Substitutions in a nanobody designed against an antibiotic biosynthesis monooxygenase

The target is an antibiotic biosynthesis monooxygenase, or possibly one domain of it: MFIVHVDFDVAPQDRPHALAVLRMEVEDVRALPGCRSFAPYPDPANPSRISIVHEWETTEAFAAYAASEAFARSGEELRPLMTAPPSSRRFDATLIEDRA

The starting design is a nanobody (VHH): QVQLQESGGGLVQPGGSLRLSCAASGSSISDLLVGWYRQAPGKQREPVAISISEDLFVYAEPVKGRFTISRDNAQNKVYLQMNSLKPEDTAVYYCWLADITIFSQSWGQGTQVTVSS

In silico complex, binder last:
């Protein structure tokens, strides 16, 4: 499975708006074929930081997200709010255990 | 803002080869997702070959073993080598790139590939 972490900063007063933009897209992204998880989070220790963790069955499914309307809509709203260079880490991972 | 320009499409007989090129301007492609999509008349655009990184590539099942994606970071270009072409490969081929970190994507204008006897 393919796991992606994206981290970016916004001004602290803009974080609720940035999270609302991402929340509006959550259902559409999770409905994409091969999406196992898509979750935006505020960093509780850094009021500027937003992290997004998403998981894909295949790298092809991840690439399809990057070509999707949901991705483009997020970009239109989020790019003007970003205050520092964002980062991304991508992992090819094997699920070992999934306990509920 | 990244701009993409495709070239290399055309008419070819079954079994033939074509090499598509995509010139990118406005940003380096080194850290980006880059790839090729295609769209046949009346169908949805579909992925063909995607370079996730310099070392990680994904190919659609119908093109595996026949198509090879590559990039030239020094010239800021992406290529698709298409061998053993079949009539079902007939489509408009689009160059595509994305920067996941800023939620940015770009599409080329497309280049027609027609495989016909």
């Amino acid at each position: 499975m393919f796991i992606v972490h994206v981290d970016f900063d916004v001004a602290p007063q803009d974080r609720p708006h940035a999270l609302a933009v991402l929340r509006m897209e959550v259902e559409d992204v999770r409905a994409l074929p091969g999406c196992r998880s898509f979750a935006p989070y505020p960093d509780p220790a850094n009021p500027s930081r937003i992290s997004i963790v998403h998981e894909w069955e295949t790298t092809e499914a991840f690439a399809a997200y990057a070509a999707s309307e949901a991705f483009a809509r997020s970009g239109e709203e989020l790019r003007p709010l970003m205050t520092a260079p964002p980062s991304s880490r991508r992992f090819d991972a094997t699920l070992i255990e999934d306990r509920a | 803002q990244v701009q993409l320009q495709e070239s290399g499409g055309g008419l070819v007989q079954p079994g033939g080869s074509l090499r598509l090129s995509c010139a990118a301007s406005g940003s380096s492609i080194s850290d980006l997702l880059v790839g090729w999509y295609r769209q046949a008349p009346g169908k949805q655009r579909e992925p063909v070959a995607i370079s996730i990184s310099e070392d990680l590539f994904v190919y659609a099942e119908p093109v595996k073993g026949r198509f090879t994606i590559s990039r030239d970071n020094a010239q800021n270009k992406v290529y698709l080598q298409m061998n053993s072409l079949k009539p079902e490969d007939t489509a408009v081929y689009y160059c595509w790139l994305a920067d996941i970190t800023i939620f940015s994507q770009s599409w080329g204008q497309g280049t027609q590939v027609t495989v016909s006897s």

Each chain is numbered sequentially, without an antibody numbering scheme. All structures and outcomes here come from computation, and none from experiment.

The nanobody's CDR1, CDR2 and part of its framework lie along the target's helical stretch from Thr59 to Ala67. CDR3 covers the next helical stretch, Phe71 to Arg79, and reaches the neighbouring loop and strands. Each variant is compared with the parent sequence, the best design up to that point.

1. What does p.Asp99Leu do in CDR3, where the aspartate only grazes target Phe71? Result: Predicted binding is weaker. Leucine makes the same marginal contact, while binder Tyr37 gains a hydrogen bond to the backbone of target Ala63. These contacts do not explain the decline.

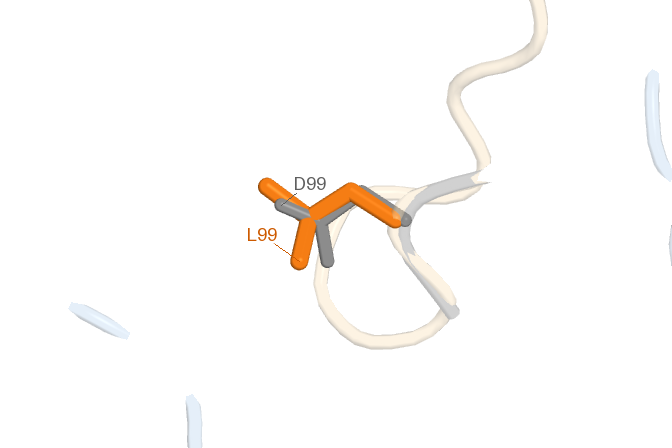
Close-up of p.Asp99Leu, with the old side chain gray, the new one orange and no target residue (blue in other close-ups) near enough to draw. Here and below, any dashes link polar atoms that lie close in one sampled model; a bond that most other predictions lack is treated as absent in the text.

2. How does p.Phe103Leu fare? This CDR3 phenylalanine sits among target Phe8, Ile52, Phe71, Ser74, Gly75, Leu78 and Met82, and its backbone hydrogen-bonds to Arg79. Result: Predicted affinity falls sharply. Leucine keeps the hydrogen bond and touches Phe71, Ser74 and Gly75 but misses the rest, and binder Ile102 loses target Met82. The smaller side chain probably underfills a hydrophobic pocket, at a high cost in this parent.

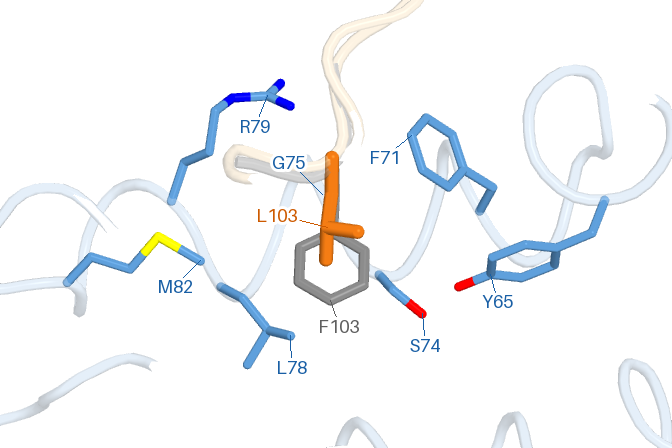
The p.Phe103Leu site, with target Phe71, Gly75, Leu78 and Met82.

3. What follows from p.Gln105Thr? The CDR3 glutamine rests against target Ala67 and Phe71 and hydrogen-bonds to the backbone of Ser68. Result: The substitution is predicted to be deleterious. Only the Phe71 contact remains. Threonine is polar too, but it seems too short to reach the backbone partner.

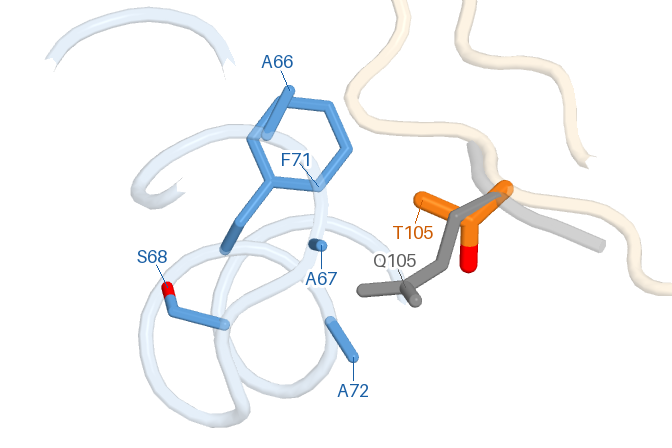
View of p.Gln105Thr beside target Ala67, Ser68 and Phe71.

4. How does the CDR3 pair p.Asp99Gly + p.Ile100Val compare? Asp99 skims target Phe71, while Ile100 lies against Phe62 and Phe71. Result: The variant is far inferior by the score. Gly99 still skims Phe71, but Val100 trades both aromatic rings for target Ser88, and binder Ile102 stops packing against target Arg79. Lost hydrophobic contact and a more flexible glycine backbone are both plausible causes, and this variant cannot separate them.

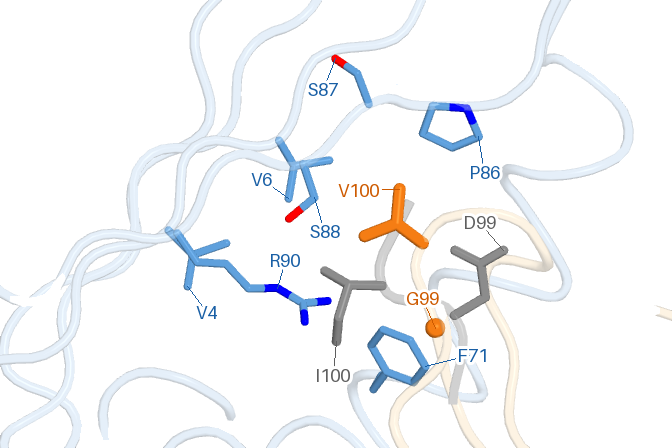
Close-up of p.Asp99Gly + p.Ile100Val, with target Phe71, Pro86, Ser87 and Ser88.

5. What happens with p.Ile102Asp + p.Phe103Tyr? In CDR3, Ile102 touches target Arg79, Met82 and Pro86, Phe103 occupies the pocket, and both make backbone hydrogen bonds to Arg79. Result: By the model, this variant is much less likely to bind. No reliable bound arrangement emerges, so new contacts cannot be assigned. Burying a carboxylate or a hydroxyl among nonpolar groups is generally costly, and either could be responsible.

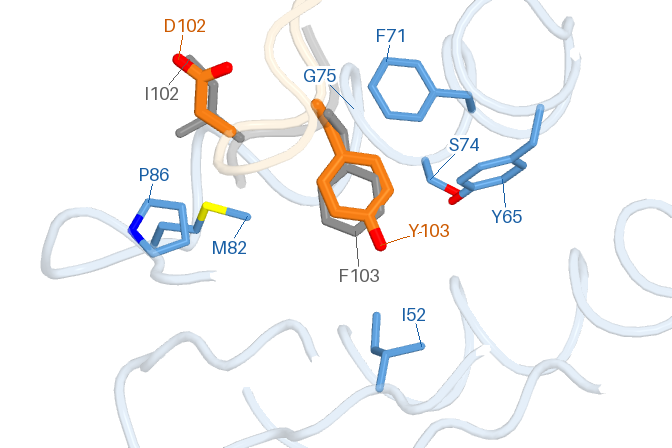
The p.Ile102Asp + p.Phe103Tyr sites, with target Ile52, Phe71, Met82 and Pro86.

6. What is the effect of p.Ile52Ser + p.Phe103Arg? Binder Ile52, in CDR2, leans on target Phe62, and Phe103 is the pocket residue. Result: Predicted binding is far weaker. The model cannot place the nanobody with confidence. A charge would probably suit the hydrophobic pocket poorly, but serine also removes nonpolar surface, so neither substitution can be singled out.

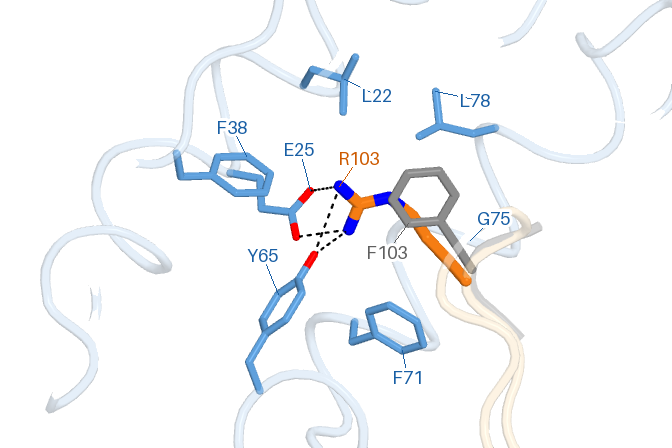
View of p.Phe103Arg with target Leu22, Glu25, Phe38, Tyr65 and Phe71.

7. How does p.Gln105Val behave, replacing the glutamine that contacts target Ala67, Ser68 and Phe71? Result: Predicted affinity falls. Like threonine, valine retains only Phe71. Its short side chain cannot hydrogen-bond to the Ser68 backbone, which likely contributes.

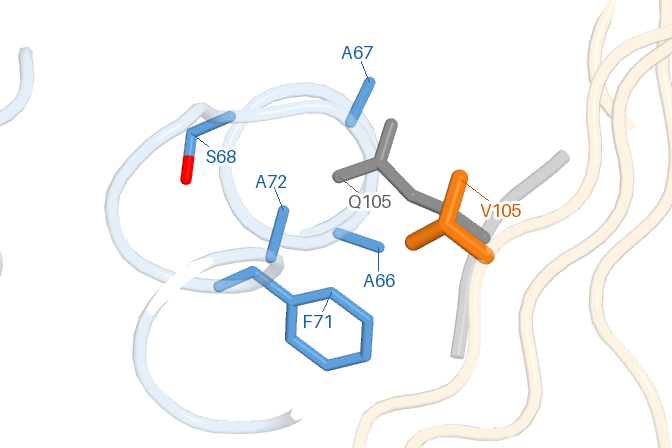
Close-up of p.Gln105Val near target Ala67, Ser68 and Phe71.

8. And p.Gln105Leu, at the same position over target Ala67, Ser68 and Phe71? Result: This variant is inferior by the score. Leucine preserves the packing against both Ala67 and Phe71, leaving the hydrogen bond as the missing interaction. That suggests glutamine's amide matters beyond its bulk.

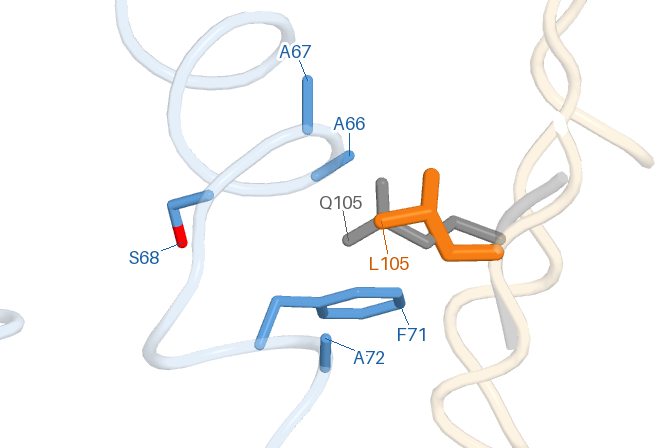
The p.Gln105Leu site, with target Ala67, Ser68 and Phe71.

9. What does p.Phe103Ile do, where the ring reaches target Phe8, Ile52, Leu78 and Met82 in the pocket? Result: It is predicted to be strongly deleterious. Isoleucine keeps only Phe71, Ser74, Gly75 and the backbone bond to Arg79. Binder Ile102 loses target Met82, while binder Thr101 gains a hydrogen bond to target Ser88. In this parent, that bond apparently fails to offset the emptier pocket.

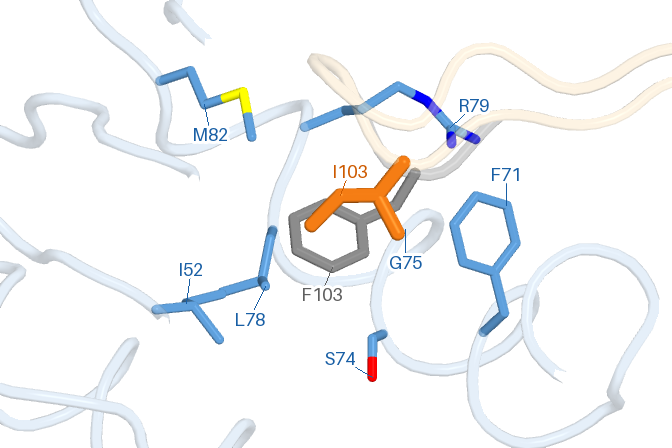
View of p.Phe103Ile among target Ile52, Phe71, Leu78 and Met82.

10. What comes of p.Phe103Ala + p.Ser104Gly? Phe103 fills the pocket, and its CDR3 neighbour Ser104 just brushes target Phe71 and Arg79. Result: Predicted affinity drops steeply. The complex is too uncertain for contacts to be read. Alanine would leave the pocket largely vacant and glycine may loosen the loop, but their shares are unknown.

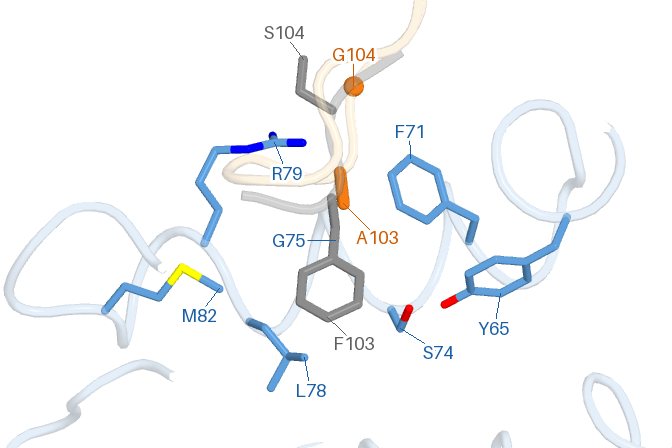
Close-up of p.Phe103Ala + p.Ser104Gly, with target Phe71, Leu78 and Arg79.

11. How does p.Asp31Arg + p.Val58Leu fare? Asp31 in CDR1 is at the fringe of target Arg90, and Val58 in CDR2 rests on target Thr59 and Glu60. Result: Predicted binding is stronger, and this variant becomes the parent sequence. Arg31 has no consistent target contact, while Leu58 keeps both of valine's partners. Binder Ile52 gains target Thr59, whereas binder Tyr37 and Ile50 lose target Ala67 and Ala63, respectively. CDR2 may settle slightly differently on the helix, though neither substitution can be credited alone.

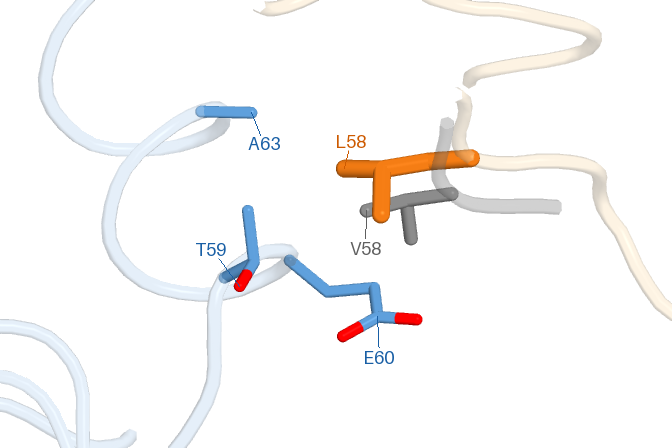
The p.Val58Leu site, with target Thr59, Glu60 and Ala63.

12. What does p.Phe103Ile do in the new parent, whose phenylalanine makes the same pocket contacts as before? Result: This time it is predicted to be neutral, and phenylalanine stays. The same pocket contacts disappear, as does that between binder Ile102 and target Met82. Binder Thr101 again bonds to target Ser88, and now binder Gln105 also bonds to the backbone of target Ala66. The extra bond may compensate, and the cost of a smaller residue here evidently depends on the surrounding sequence.

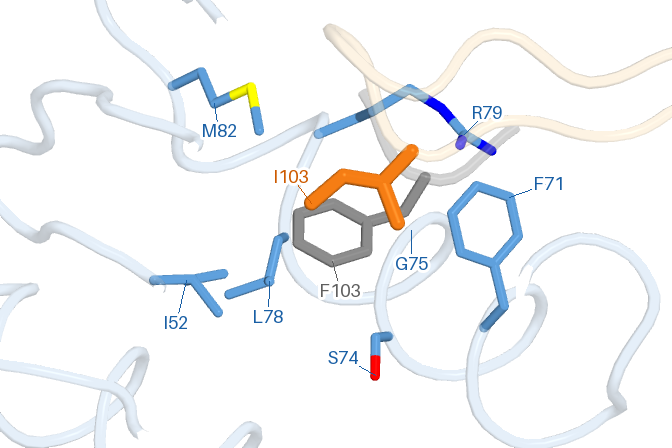
View of p.Phe103Ile in the updated parent, with target Phe71, Leu78 and Met82.

13. What is the effect of p.Ile52Val, at the CDR2 position now touching target Thr59 and Phe62? Result: Predicted affinity is about unchanged, and the parent is retained. Valine holds Thr59 but loses Phe62. That contact seems dispensable, perhaps because binder Leu33 and Ile100 also cover the ring.

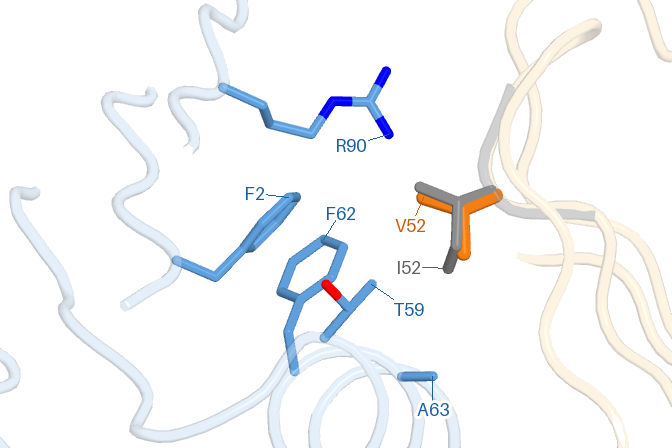
Close-up of p.Ile52Val beside target Thr59 and Phe62.

14. What happens with p.Leu33Asn, where the CDR1 leucine lies against target Phe62? Result: The variant is much less likely to bind, by the model. Asparagine leaves Phe62 and hydrogen-bonds to target Arg90, and binder Ile52 loses target Thr59. A polar bond that competes with water is probably a poor exchange for hydrophobic packing at this position.

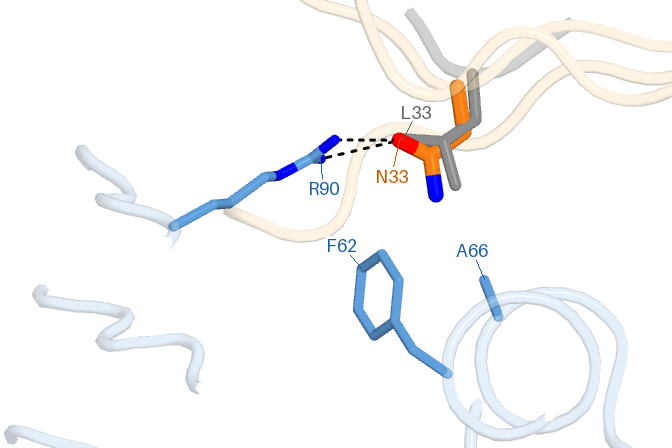
The p.Leu33Asn site, with target Phe62, Ala66 and Arg90.

15. How does p.Leu58Ile + p.Ser104Asp compare? Leu58 sits on target Thr59 and Glu60, and Ser104 is at the edge of target Phe71 and Arg79. Result: The pair is roughly level by the score and is not carried forward. Ile58 keeps the same partners, and Asp104 packs against Arg79 and forms a salt bridge with it. Binder Ile50 regains target Ala63 as binder Ile52 loses target Thr59. The salt bridge may barely repay the cost of shedding water, or the two substitutions may cancel.

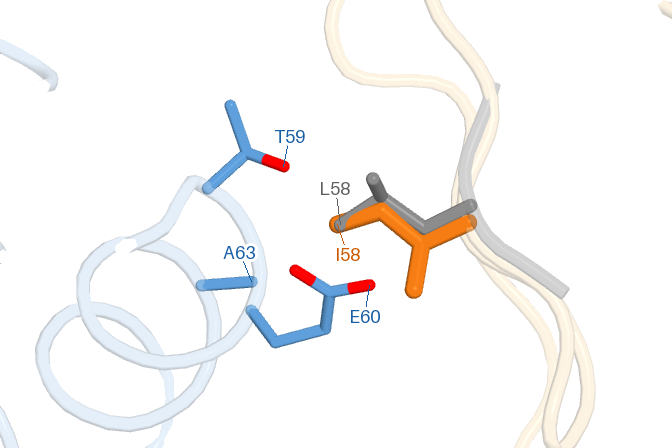
View of p.Leu58Ile with target Thr59, Glu60 and Ala63.

16. What follows from p.Leu56Phe + p.Ser104Ala? Leu56 in CDR2 lightly touches target Phe2 and Thr59, as Ser104 does target Phe71 and Arg79. Result: Predicted binding is weaker. Phe56 grazes only Thr59, Ala104 stays peripheral, and binder Ile52 loses target Phe62. That loss was tolerated in variant 13, so the contacts offer no clear explanation.

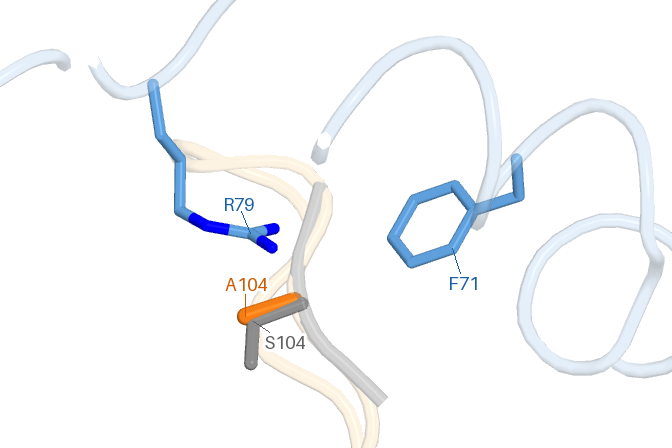
Close-up of p.Ser104Ala near target Phe71 and Arg79.

17. What does p.Ser104Leu do alone, given serine's faint contact with target Phe71 and Arg79? Result: It is predicted to be beneficial and joins the parent sequence. Leucine itself remains marginal, but binder Gln105 gains a hydrogen bond to the backbone of target Ala66, while binder Ile52 loses target Phe62. The benefit may be indirect, through the positioning of CDR3.

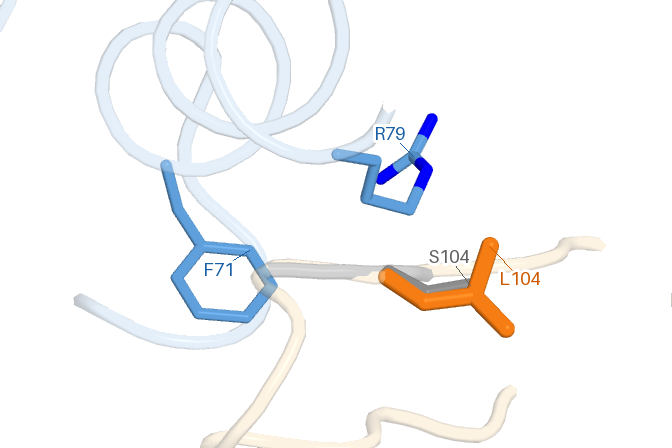
The p.Ser104Leu site, with target Phe71 and Arg79.

18. How does p.Thr101Pro behave, where the CDR3 threonine lies along target Pro86, Ser87 and Ser88? Result: Predicted affinity rises, and the substitution is carried forward. Proline keeps those partners, although binder Ile100 no longer touches target Ala66, nor binder Phe103 target Phe8. Contacts alone do not account for the gain. Proline's ring restricts the backbone and may hold the loop in a shape that suits the target.

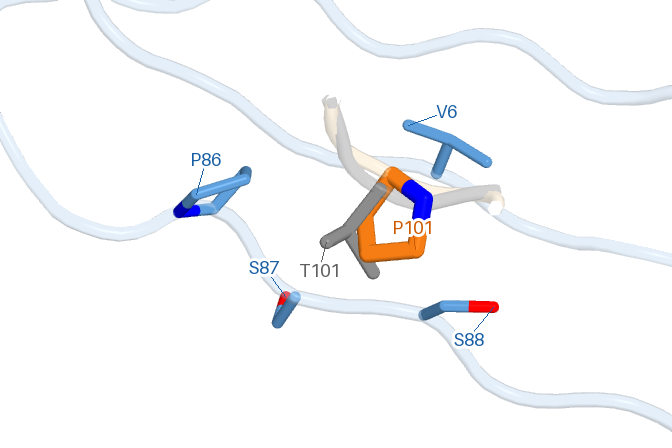
View of p.Thr101Pro along target Pro86, Ser87 and Ser88.

19. What does p.Gln105Val do in this parent? Glutamine now hydrogen-bonds to the backbone of target Ala66 and Ser68 and rests against Ala67, Phe71 and Ala72. Result: The variant is inferior by the score, so glutamine stays. Valine retains Phe71 and Ala72 only, and binder Pro101 loses target Ser87. As with every replacement here, the missing hydrogen bonding is the likely cause.

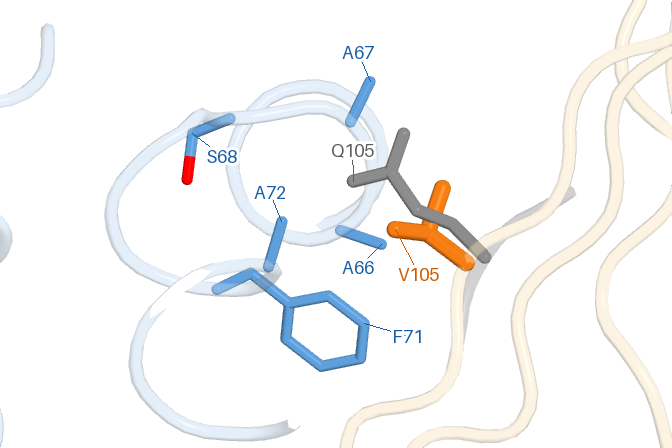
Close-up of p.Gln105Val in the updated parent, with target Ala66, Ser68, Phe71 and Ala72.

The best design carries p.Asp31Arg + p.Val58Leu + p.Thr101Pro + p.Ser104Leu. Its interface is modelled with confidence, and its predicted binding is far stronger than that of the starting design.

Final sequence: QVQLQESGGGLVQPGGSLRLSCAASGSSISRLLVGWYRQAPGKQREPVAISISEDLFLYAEPVKGRFTISRDNAQNKVYLQMNSLKPEDTAVYYCWLADIPIFLQSWGQGTQVTVSS

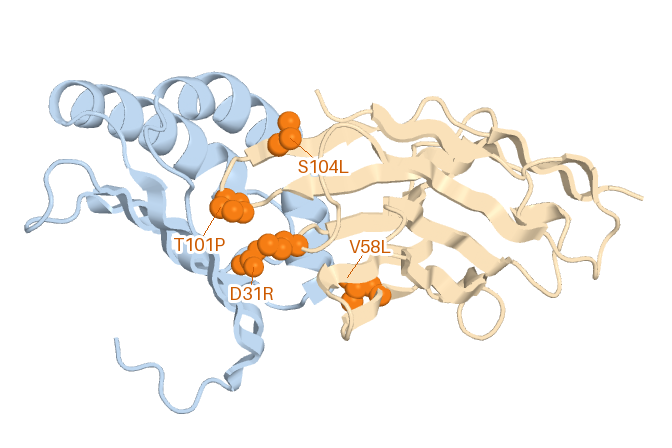
The whole final complex, with the target pale blue, the binder pale orange and the side chains that differ from the start as orange spheres.

For this target, the predictions favor a largely hydrophobic interface led by CDR3 and supported by hydrogen bonds involving the backbone. Binder position 103 is best served by phenylalanine, in the pocket lined by target Ile52, Phe71, Leu78 and Met82, although isoleucine is tolerated in one parent. Position 105 calls for glutamine, whose amide reaches the target backbone at Ala66 and Ser68. Proline is preferred at binder 101, along target Pro86 to Ser88, and leucine at 104.

Nonpolar side chains cover the rest: binder Leu33 and Ile100 on target Phe62, Ile102 on Met82 and Pro86, and Trp96 on Ala66 and Ala67. Binder positions 52 and 58 accept more than one aliphatic residue against target Thr59. Arg31 arrives together with Leu58, and its own value is unknown.

The predictions argue against asparagine at binder 33, leucine at 99, and short or nonpolar replacements at 105. They also caution against shrinking 103 or putting polar or charged groups at 102 and 103, though the polar evidence comes only from paired substitutions. A new hydrogen bond or salt bridge does not by itself ensure stronger predicted binding.